# Changing a minibinder against ribosome-binding factor A

The target is ribosome-binding factor A from Schleiferiaceae.

Target sequence: MKANRVARVESFLQEEFGSLFQKIGKNTFPGVLISVTAVKITPDLSIARIYLSVFPYEKHKDVKLYLDENYVAIKQEAAKLVGKHLRIMPDLHFLIDEAFEKEAEIDKLLKEGGENPIK

Starting binder sequence: QSERRRRLRELLEEIEEYVPMILEAEQNGDVEEAKRVIAEFEAKFEEFLRENGGDGEVGEILRRFLRRLLRDLAQALARFRRRERRELAQ

This is the structural model for those sequences.
Amino acid sequence: MKANRVARVESFLQEEFGSLFQKIGKNTFPGVLISVTAVKITPDLSIARIYLSVFPYEKHKDVKLYLDENYVAIKQEAAKLVGKHLRIMPDLHFLIDEAFEKEAEIDKLLKEGGENPIK
Amino acid sequence: QSERRRRLRELLEEIEEYVPMILEAEQNGDVEEAKRVIAEFEAKFEEFLRENGGDGEVGEILRRFLRRLLRDLAQALARFRRRERRELAQ
């Protein structure tokens, strides 16, 4: 029963945060794909970890800085989206995953004119 | 070797051009244009993998990268369509 509730809350949060980050991408980071790849919430619903991927990966620090600088506003917007499903808004932890990091390393090596990484 | 490096660089540059086009089409609500550009992008990358992917570590990194990027782009499009349906139902 509690496991089913956690899974439903995680699915709901992933959908709502997916929409939120589509707006952030459109308005603040044009041309940057920001995806919610996973949401993990603690069983007591007090902490939600929101995993994000960012392409191009070189933009991930800018995205993370934006989230840190605007945390209160982002949490307030998120509270409007989830308020009818959660009585207390969880603390939000945004984590940038490394899904695109290795491709970015290859891209950088090719642009800098180094040794061919493909053999 | 120099030829394969040049082709790889060109492909990665093209990927950087495709993603903004797809995102713009999605943001403008042009679902059919977004689908068309995603399909063109996928076909180019599949062709590249047939010709240049190899079985090495770099090839594996690029195949995994393509699969994840295409999945994220498709999911973004699907989410946009679901949100539009929700807003119309209200």

All structures here, and every verdict on whether a change strengthens, weakens or maintains binding, are computed rather than measured.

## The target's C-terminal region and Lys26

What do G29D and I61V do to the starting binder? Its loop residue Gly29 has no steady target contact, while Ile61, in helix 3, rests against target Lys102 and Ile106.

Result: A large predicted loss. Binder Val61 touches target Ile106 and Leu109 but not Lys102, and Asp29 stays clear of the target. The shorter side chain may fit less snugly, or the loop may need glycine's flexibility. The starting design is kept.

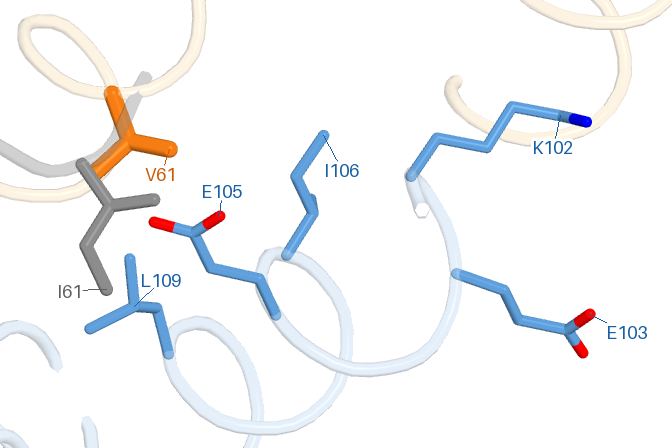
I61V near target Lys102, Ile106 and Leu109, with the old side chain gray, the new one orange and target residues blue. In every panel, a dashed line is a polar contact in that particular model; only those that persist from model to model count as bonds in the text.

How does the binder respond to Q27Y and L62V? Gln27, in helix 1, lies against target Lys26, and Leu62, in helix 3, grazes target Glu103 and Ile106.

Result: The design underperforms the start in silico. Binder Tyr27 still meets target Lys26, while Val62 has no lasting contact. The ring finds no new partner, and valine may support the helix less well than leucine.

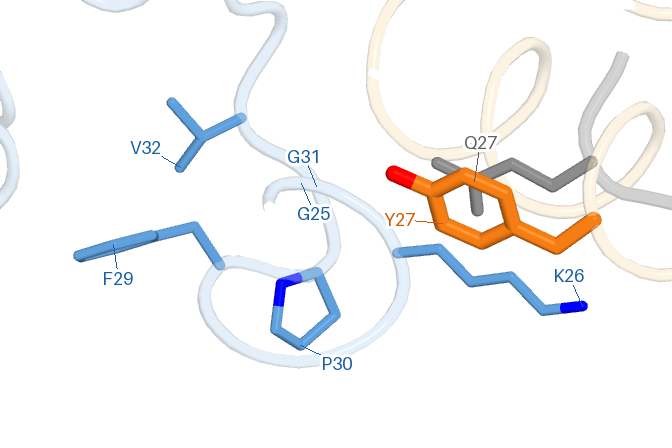
Q27Y beside target Lys26 and Gly31.

What follows from Q1K and R5F? Binder Gln1 makes a backbone hydrogen bond with target Asn116. Arg5, in helix 1, bonds to the backbone of target Leu110 and Gly114 and leans on Gly113 and Asn116.

Result: The modelled interaction gets much weaker, so the start remains the best design so far. Binder Phe5 contacts target Leu110 and Pro117, and Lys1 only brushes Asn116. The hydrogen bonds of both positions vanish, as does a distant salt bridge from binder Arg86 to target Glu16, and these losses may add up.

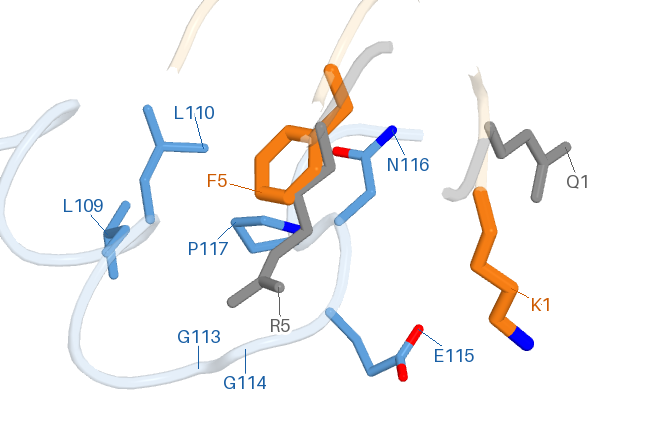
R5F and Q1K near target Leu110, Asn116 and Pro117.

Where do R9W and F80M lead? Binder Arg9, in helix 1, skims target Leu110, and Phe80, in helix 3, skims target Gln22.

Result: This is expected to be a weaker binder than the start, and it is set aside. Binder Trp9 settles against target Leu110 and Lys111, while Met80 has no steady contact. Some contacts form elsewhere, but binder Leu8 loses target Leu110 and Leu12 loses Glu103, suggesting that the bulky ring shifts helix 1.

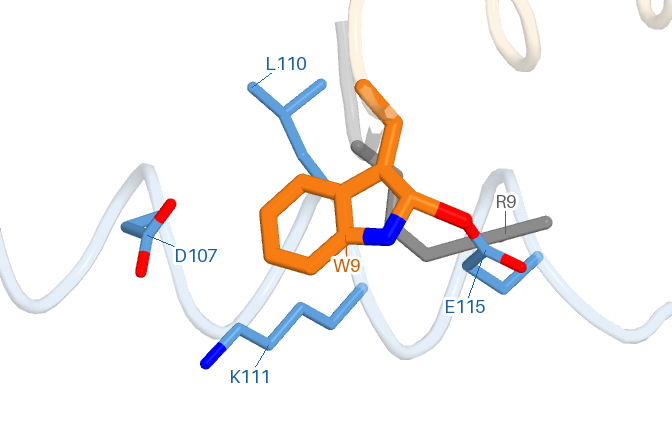
R9W beside target Leu110 and Lys111.

## The strands around target Leu33 and Phe55

What happens with L23G and D72Y? Binder Leu23, in helix 1, covers target Gly31, Val32 and Leu33. Asp72, in helix 3, sits against target Ser35 and hydrogen-bonds to Ser53.

Result: A large predicted loss leaves the start in place. No reliable bound arrangement emerges, so the new contacts are unknown. Glycine removes a hydrophobic side chain, and tyrosine may crowd a small polar site. Either could be responsible.

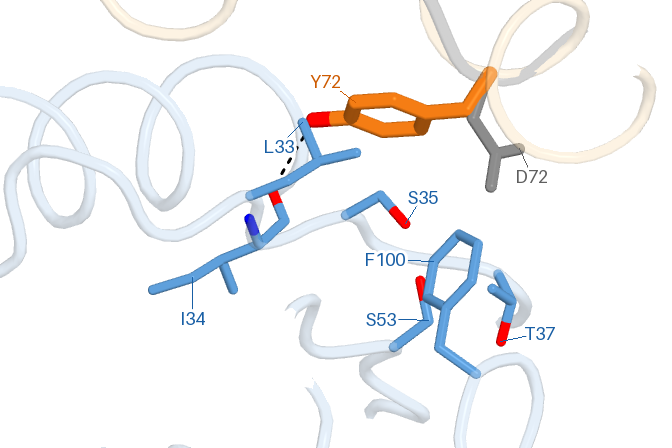
D72Y near target Ser35 and Ser53.

How do E16H and A76F fare? Binder Glu16, in helix 1, forms a salt bridge with target Lys111 but lies near the like-charged Asp107. Ala76, in helix 3, makes a backbone hydrogen bond with target Gln22.

Result: The design outperforms the start in silico and becomes the best design so far, so both changes carry forward. Binder His16 meets target Phe55 and hydrogen-bonds to Glu103, while Phe76 lies across Gln22 and Leu33. Relieved charge repulsion and added hydrophobic contact probably outweigh the lost salt bridge, though the credit cannot be divided.

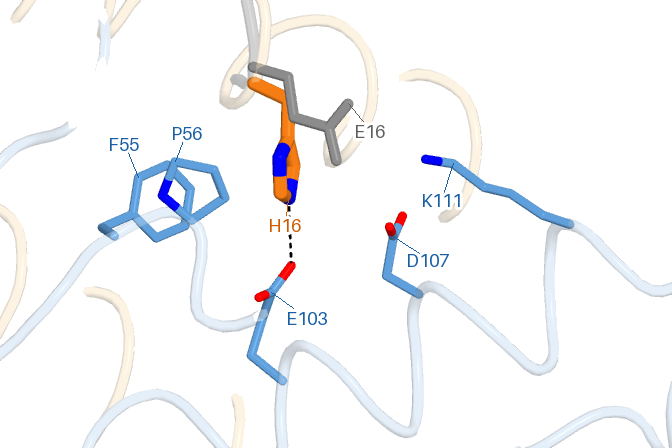
E16H among target Phe55, Glu103, Asp107 and Lys111.

What comes of L23N and F76W? Both binder residues touch target Leu33, with Leu23 also reaching Gly31 and Val32, and Phe76 reaching Gln22.

Result: The modelled interaction gets far weaker than in the best design so far, and the binder cannot be placed with confidence. Asparagine, like glycine earlier, may leave a hydrophobic patch poorly covered, and tryptophan may be too large. Neither change is kept.

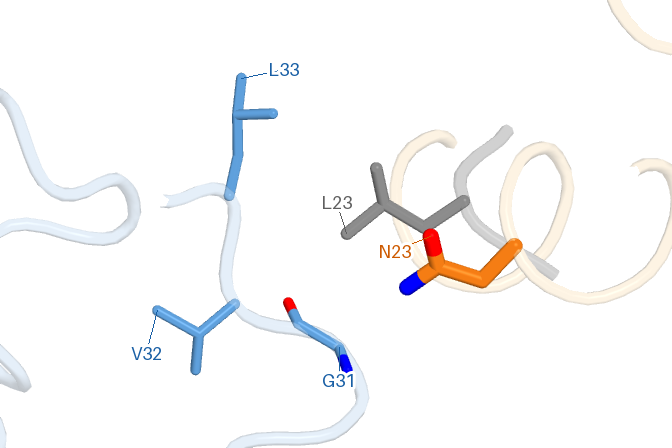
L23N laid onto the earlier design's pose, beside target Gly31, Val32 and Leu33.

## Target Glu103, Leu110 and their neighbours

What is the effect of R9P and L12R in helix 1? In the best design so far, binder Arg9 rests on target Leu110, and Leu12 on Glu103 and Asp107.

Result: A predicted loss, and the design is dropped. Binder Arg12 forms salt bridges with both acidic residues, and Pro9 still touches target Leu110. However, binder Gln1, Arg4 and Arg5 each lose contact with part of the target's C-terminal region. Proline may distort the helix enough to cancel any benefit from the new charge pairs.

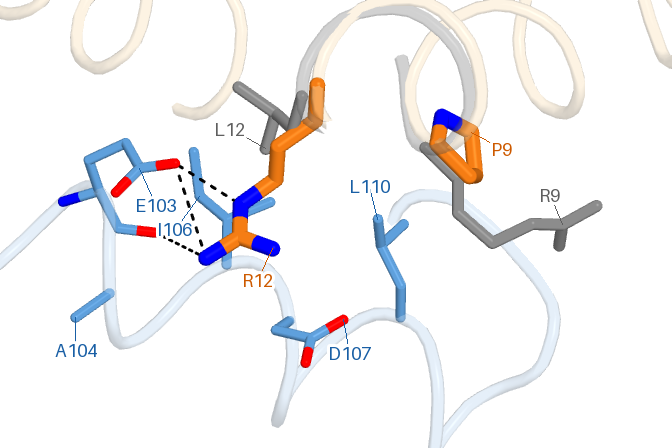
L12R and R9P near target Glu103, Asp107 and Leu110.

How does helix 3 take F65L and R71A? Binder Phe65 nestles against target Phe55, Phe100 and Glu103, while Arg71 has no steady partner on the target.

Result: The design underperforms by a wide margin in silico and is not kept. Binder Leu65 retains target Phe100 and Glu103 but misses Phe55, and Ala71 makes no steady contact. Some bonds to the target's tail also go. An aromatic ring probably spans the two target phenylalanines better than leucine does.

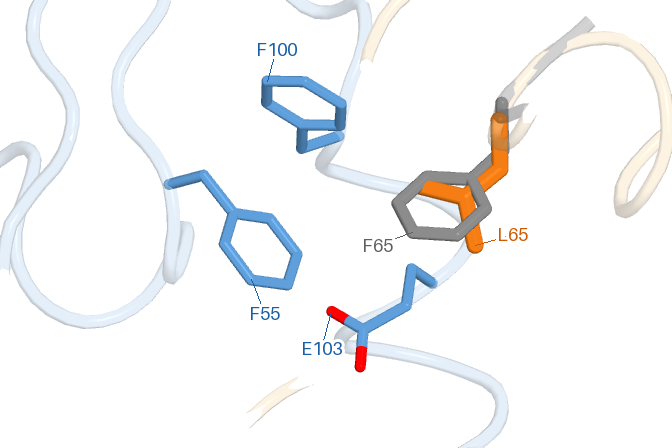
F65L beside target Phe55, Phe100 and Glu103.

What about R4I and R5W? Binder Arg4 touches target Ile118 and bonds to the backbone of Lys119. Arg5 now bonds to the backbone of target Leu109, Leu110, Gly114 and Glu115.

Result: Predicted binding is about the same, and the best design so far stays. Binder Ile4 has no steady contact, while Trp5 lies against target Leu110, Asn116 and Pro117. Its broad ring may make up for the lost hydrogen bonds better than phenylalanine did, although the accompanying changes differ.

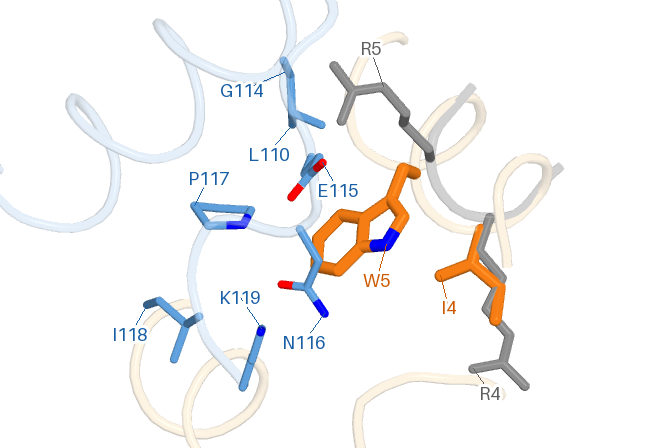
R5W and R4I near target Leu110, Asn116, Pro117 and Ile118.

What do L8Y and F76M bring? Binder Leu8, in helix 1, contacts target Leu110 and Ile118, and Phe76 contacts target Gln22 and Leu33.

Result: This is expected to be a much weaker binder, so both changes are discarded. Binder Tyr8 loses target Ile118, and Met76 keeps Gln22, with a backbone hydrogen bond, but loses Leu33. Binder Arg5 also gives up some backbone bonds. Poorer hydrophobic contact at either site could account for the outcome.

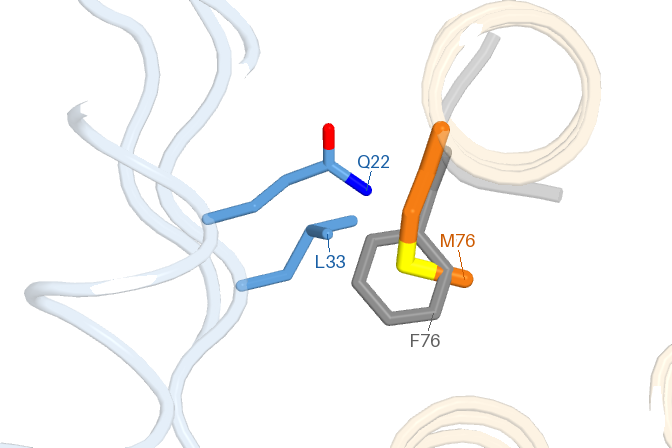
F76M beside target Gln22 and Leu33.

## The surface around target Phe100

What happens when F65V accompanies L69Q? Binder Phe65 and Leu69, a turn apart in helix 3, both press against target Phe55 and Phe100.

Result: A large predicted loss against the best design so far, with no dependable model of the complex. Shrinking one side chain and making the other polar probably undermines this hydrophobic cluster. Both original residues stay.

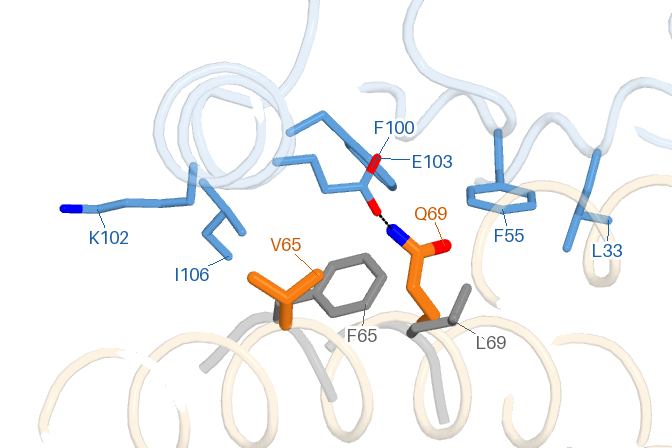
L69Q and F65V near target Phe55 and Phe100.

How does the binder handle R5A and R68M? Its Arg5 bonds to the target backbone at Leu109, Leu110, Gly114 and Glu115. Arg68, in helix 3, touches target Thr37, Ala99 and Phe100 and forms a salt bridge with Asp97.

Result: The modelled interaction gets much weaker, the binder's position becomes uncertain, and the design is set aside. Alanine offers neither arginine's hydrogen bonds nor tryptophan's surface, which makes it a plausible cause. Methionine also removes the charge that paired with target Asp97.

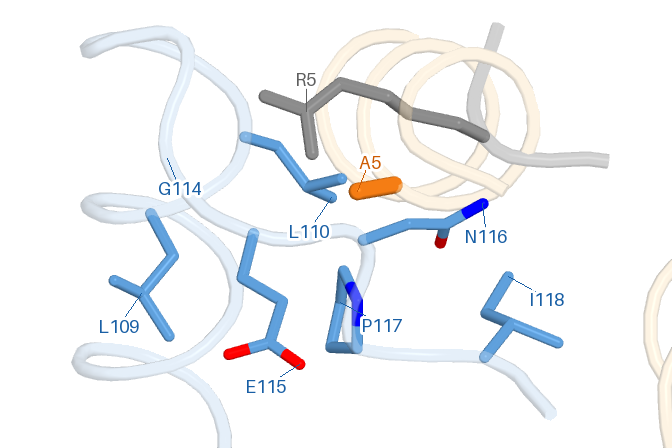
R5A laid onto the earlier design's pose, near target Leu110, Gly114 and Glu115.

What follows from N52T and L69F? Binder Asn52, in helix 2, lightly touches target Ile118, while Leu69 sits against target Phe55 and Phe100.

Result: The design falls far short in silico, yields no trustworthy placement and is dropped. Both glutamine and phenylalanine at binder position 69 accompany large predicted losses, so the site may need leucine's size as well as its hydrophobicity. An effect of Thr52 cannot be excluded.

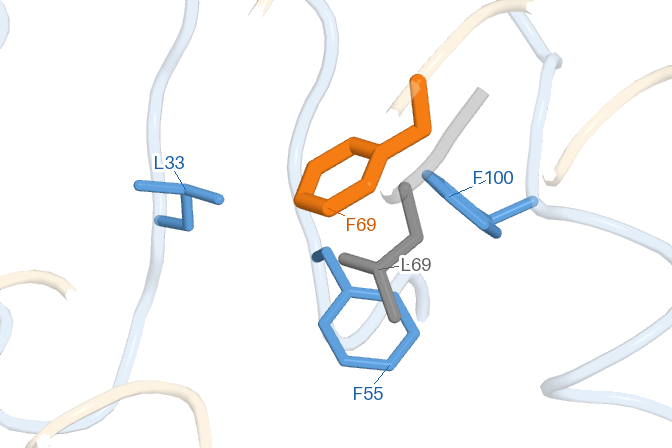
L69F near target Leu33, Phe55 and Phe100.

Where do D72H and L88A leave the binder? Its Asp72 contacts target Ser35 and hydrogen-bonds to Ser53. Leu88, near the end of helix 3, has no steady target contact.

Result: A much weaker binder is expected, and its bound position is unresolved, so the best design so far stands. Like tyrosine, histidine replaces a small carboxylate with a ring that may fit poorly by the two serines. That seems likelier to matter than the peripheral alanine.

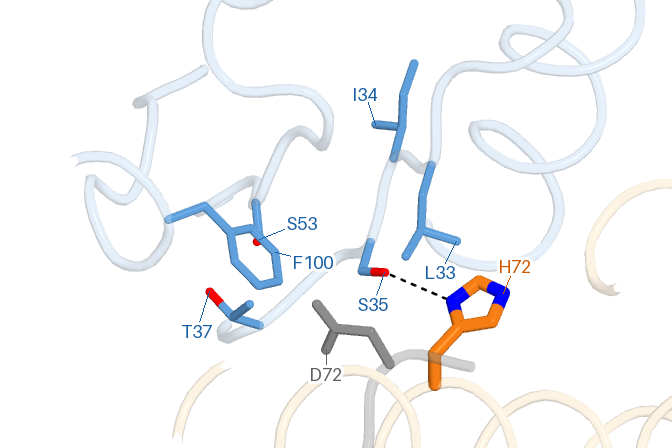
D72H near target Ser35 and Ser53.

## Target Phe55 and the interface edges

What do I15T and E26V do in helix 1? Binder Ile15 rests on target Phe55, and binder Glu26 hydrogen-bonds to target Gln22.

Result: A predicted gain makes this the best design so far, and both changes carry forward. Binder Thr15 still touches target Phe55, while Val26 has no steady contact. Binder Arg79 regains contact with target Glu15 and Gln22, and His16 loses its bond to Glu103. Removing the glutamate may free Gln22 for helix 3, but the contacts do not clearly explain the gain.

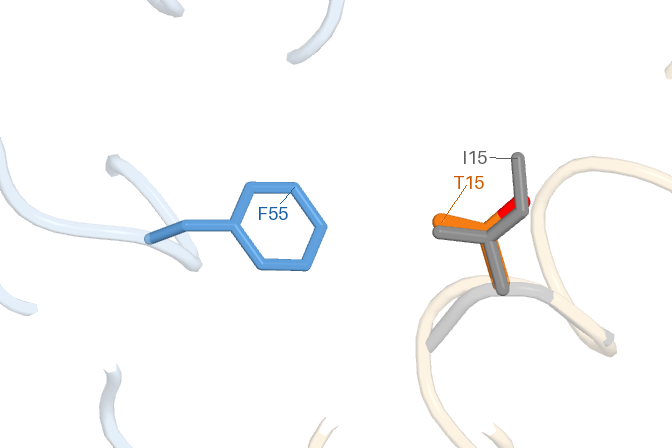
I15T beside target Phe55.

How do Q1G and R68L compare? Binder Gln1 makes a backbone hydrogen bond with target Asn116. Arg68 pairs with target Asp97 and lies along Ala99 and Phe100.

Result: The modelled interaction holds roughly level, and the best design so far is retained. Binder Gly1 keeps the backbone bond, which needs no side chain. Leu68 keeps target Ala99 and Phe100 without the salt bridge. That charge pair therefore seems dispensable, pointing toward R5A as the likelier problem in the design with R68M.

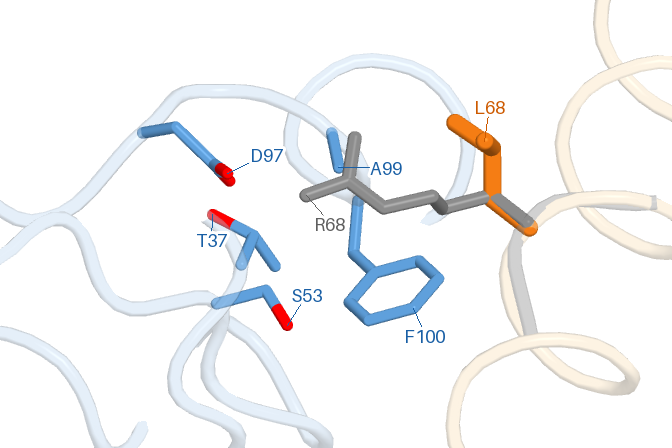
R68L near target Asp97, Ala99 and Phe100.

What comes of S2A and F65M? Binder Ser2, at the start of helix 1, grazes target Asn116, and Phe65 contacts target Phe55, Phe100 and Glu103.

Result: The design underperforms in silico and is not kept. Binder Ala2 has no steady contact, and His16 recovers its bond to target Glu103. Met65, like leucine before it, keeps target Phe100 and Glu103 but misses Phe55, again suggesting that the ring matters.

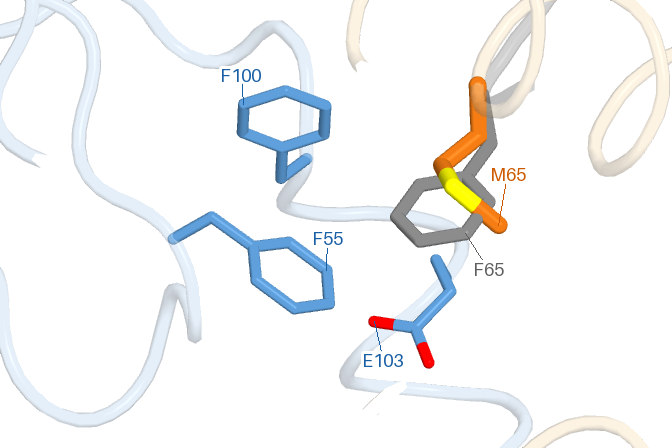
F65M beside target Phe55, Phe100 and Glu103.

## What this target wants from a binder

The best design overall carries I15T, E16H, E26V and A76F. It is expected to be a much stronger binder than the start, and its interface is predicted with confidence.

Final binder sequence: QSERRRRLRELLEETHEYVPMILEAVQNGDVEEAKRVIAEFEAKFEEFLRENGGDGEVGEILRRFLRRLLRDLAQFLARFRRRERRELAQ

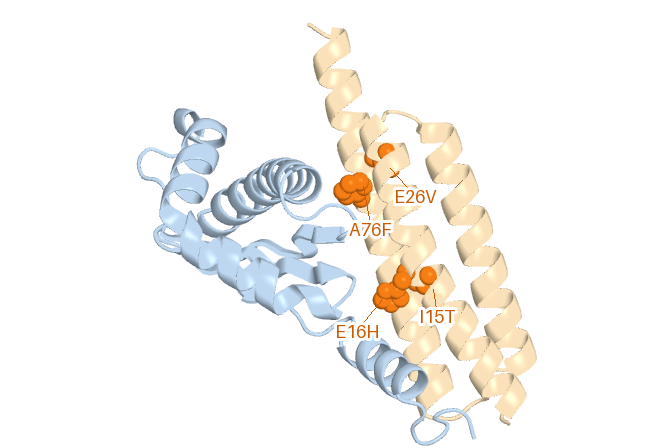
The whole final complex, with the target pale blue, the binder pale orange and side chains that differ from the start as orange spheres.

The predictions favor a closely fitted hydrophobic center: binder Phe65 and Leu69 against target Phe55 and Phe100, and binder Leu23 and Phe76 against target Leu33. Beside it, they favor small, polar Asp72 at target Ser35 and Ser53, and His16 and Thr15 next to target Phe55. Along the target's C-terminal region, they favor keeping binder Leu8 and Ile61, with a large side chain at position 5, either arginine for backbone hydrogen bonds or tryptophan for broad contact. Binder positions 1, 4 and 68 appear more tolerant.

The predictions argue against a non-aromatic residue at binder position 65, a polar or bulkier one at 69, a ring at 72, glycine or asparagine at 23, and proline within helix 1. Acidic residues at binder positions 16 and 26 also seem best avoided. Because every change came paired with another, each of these preferences remains an inference.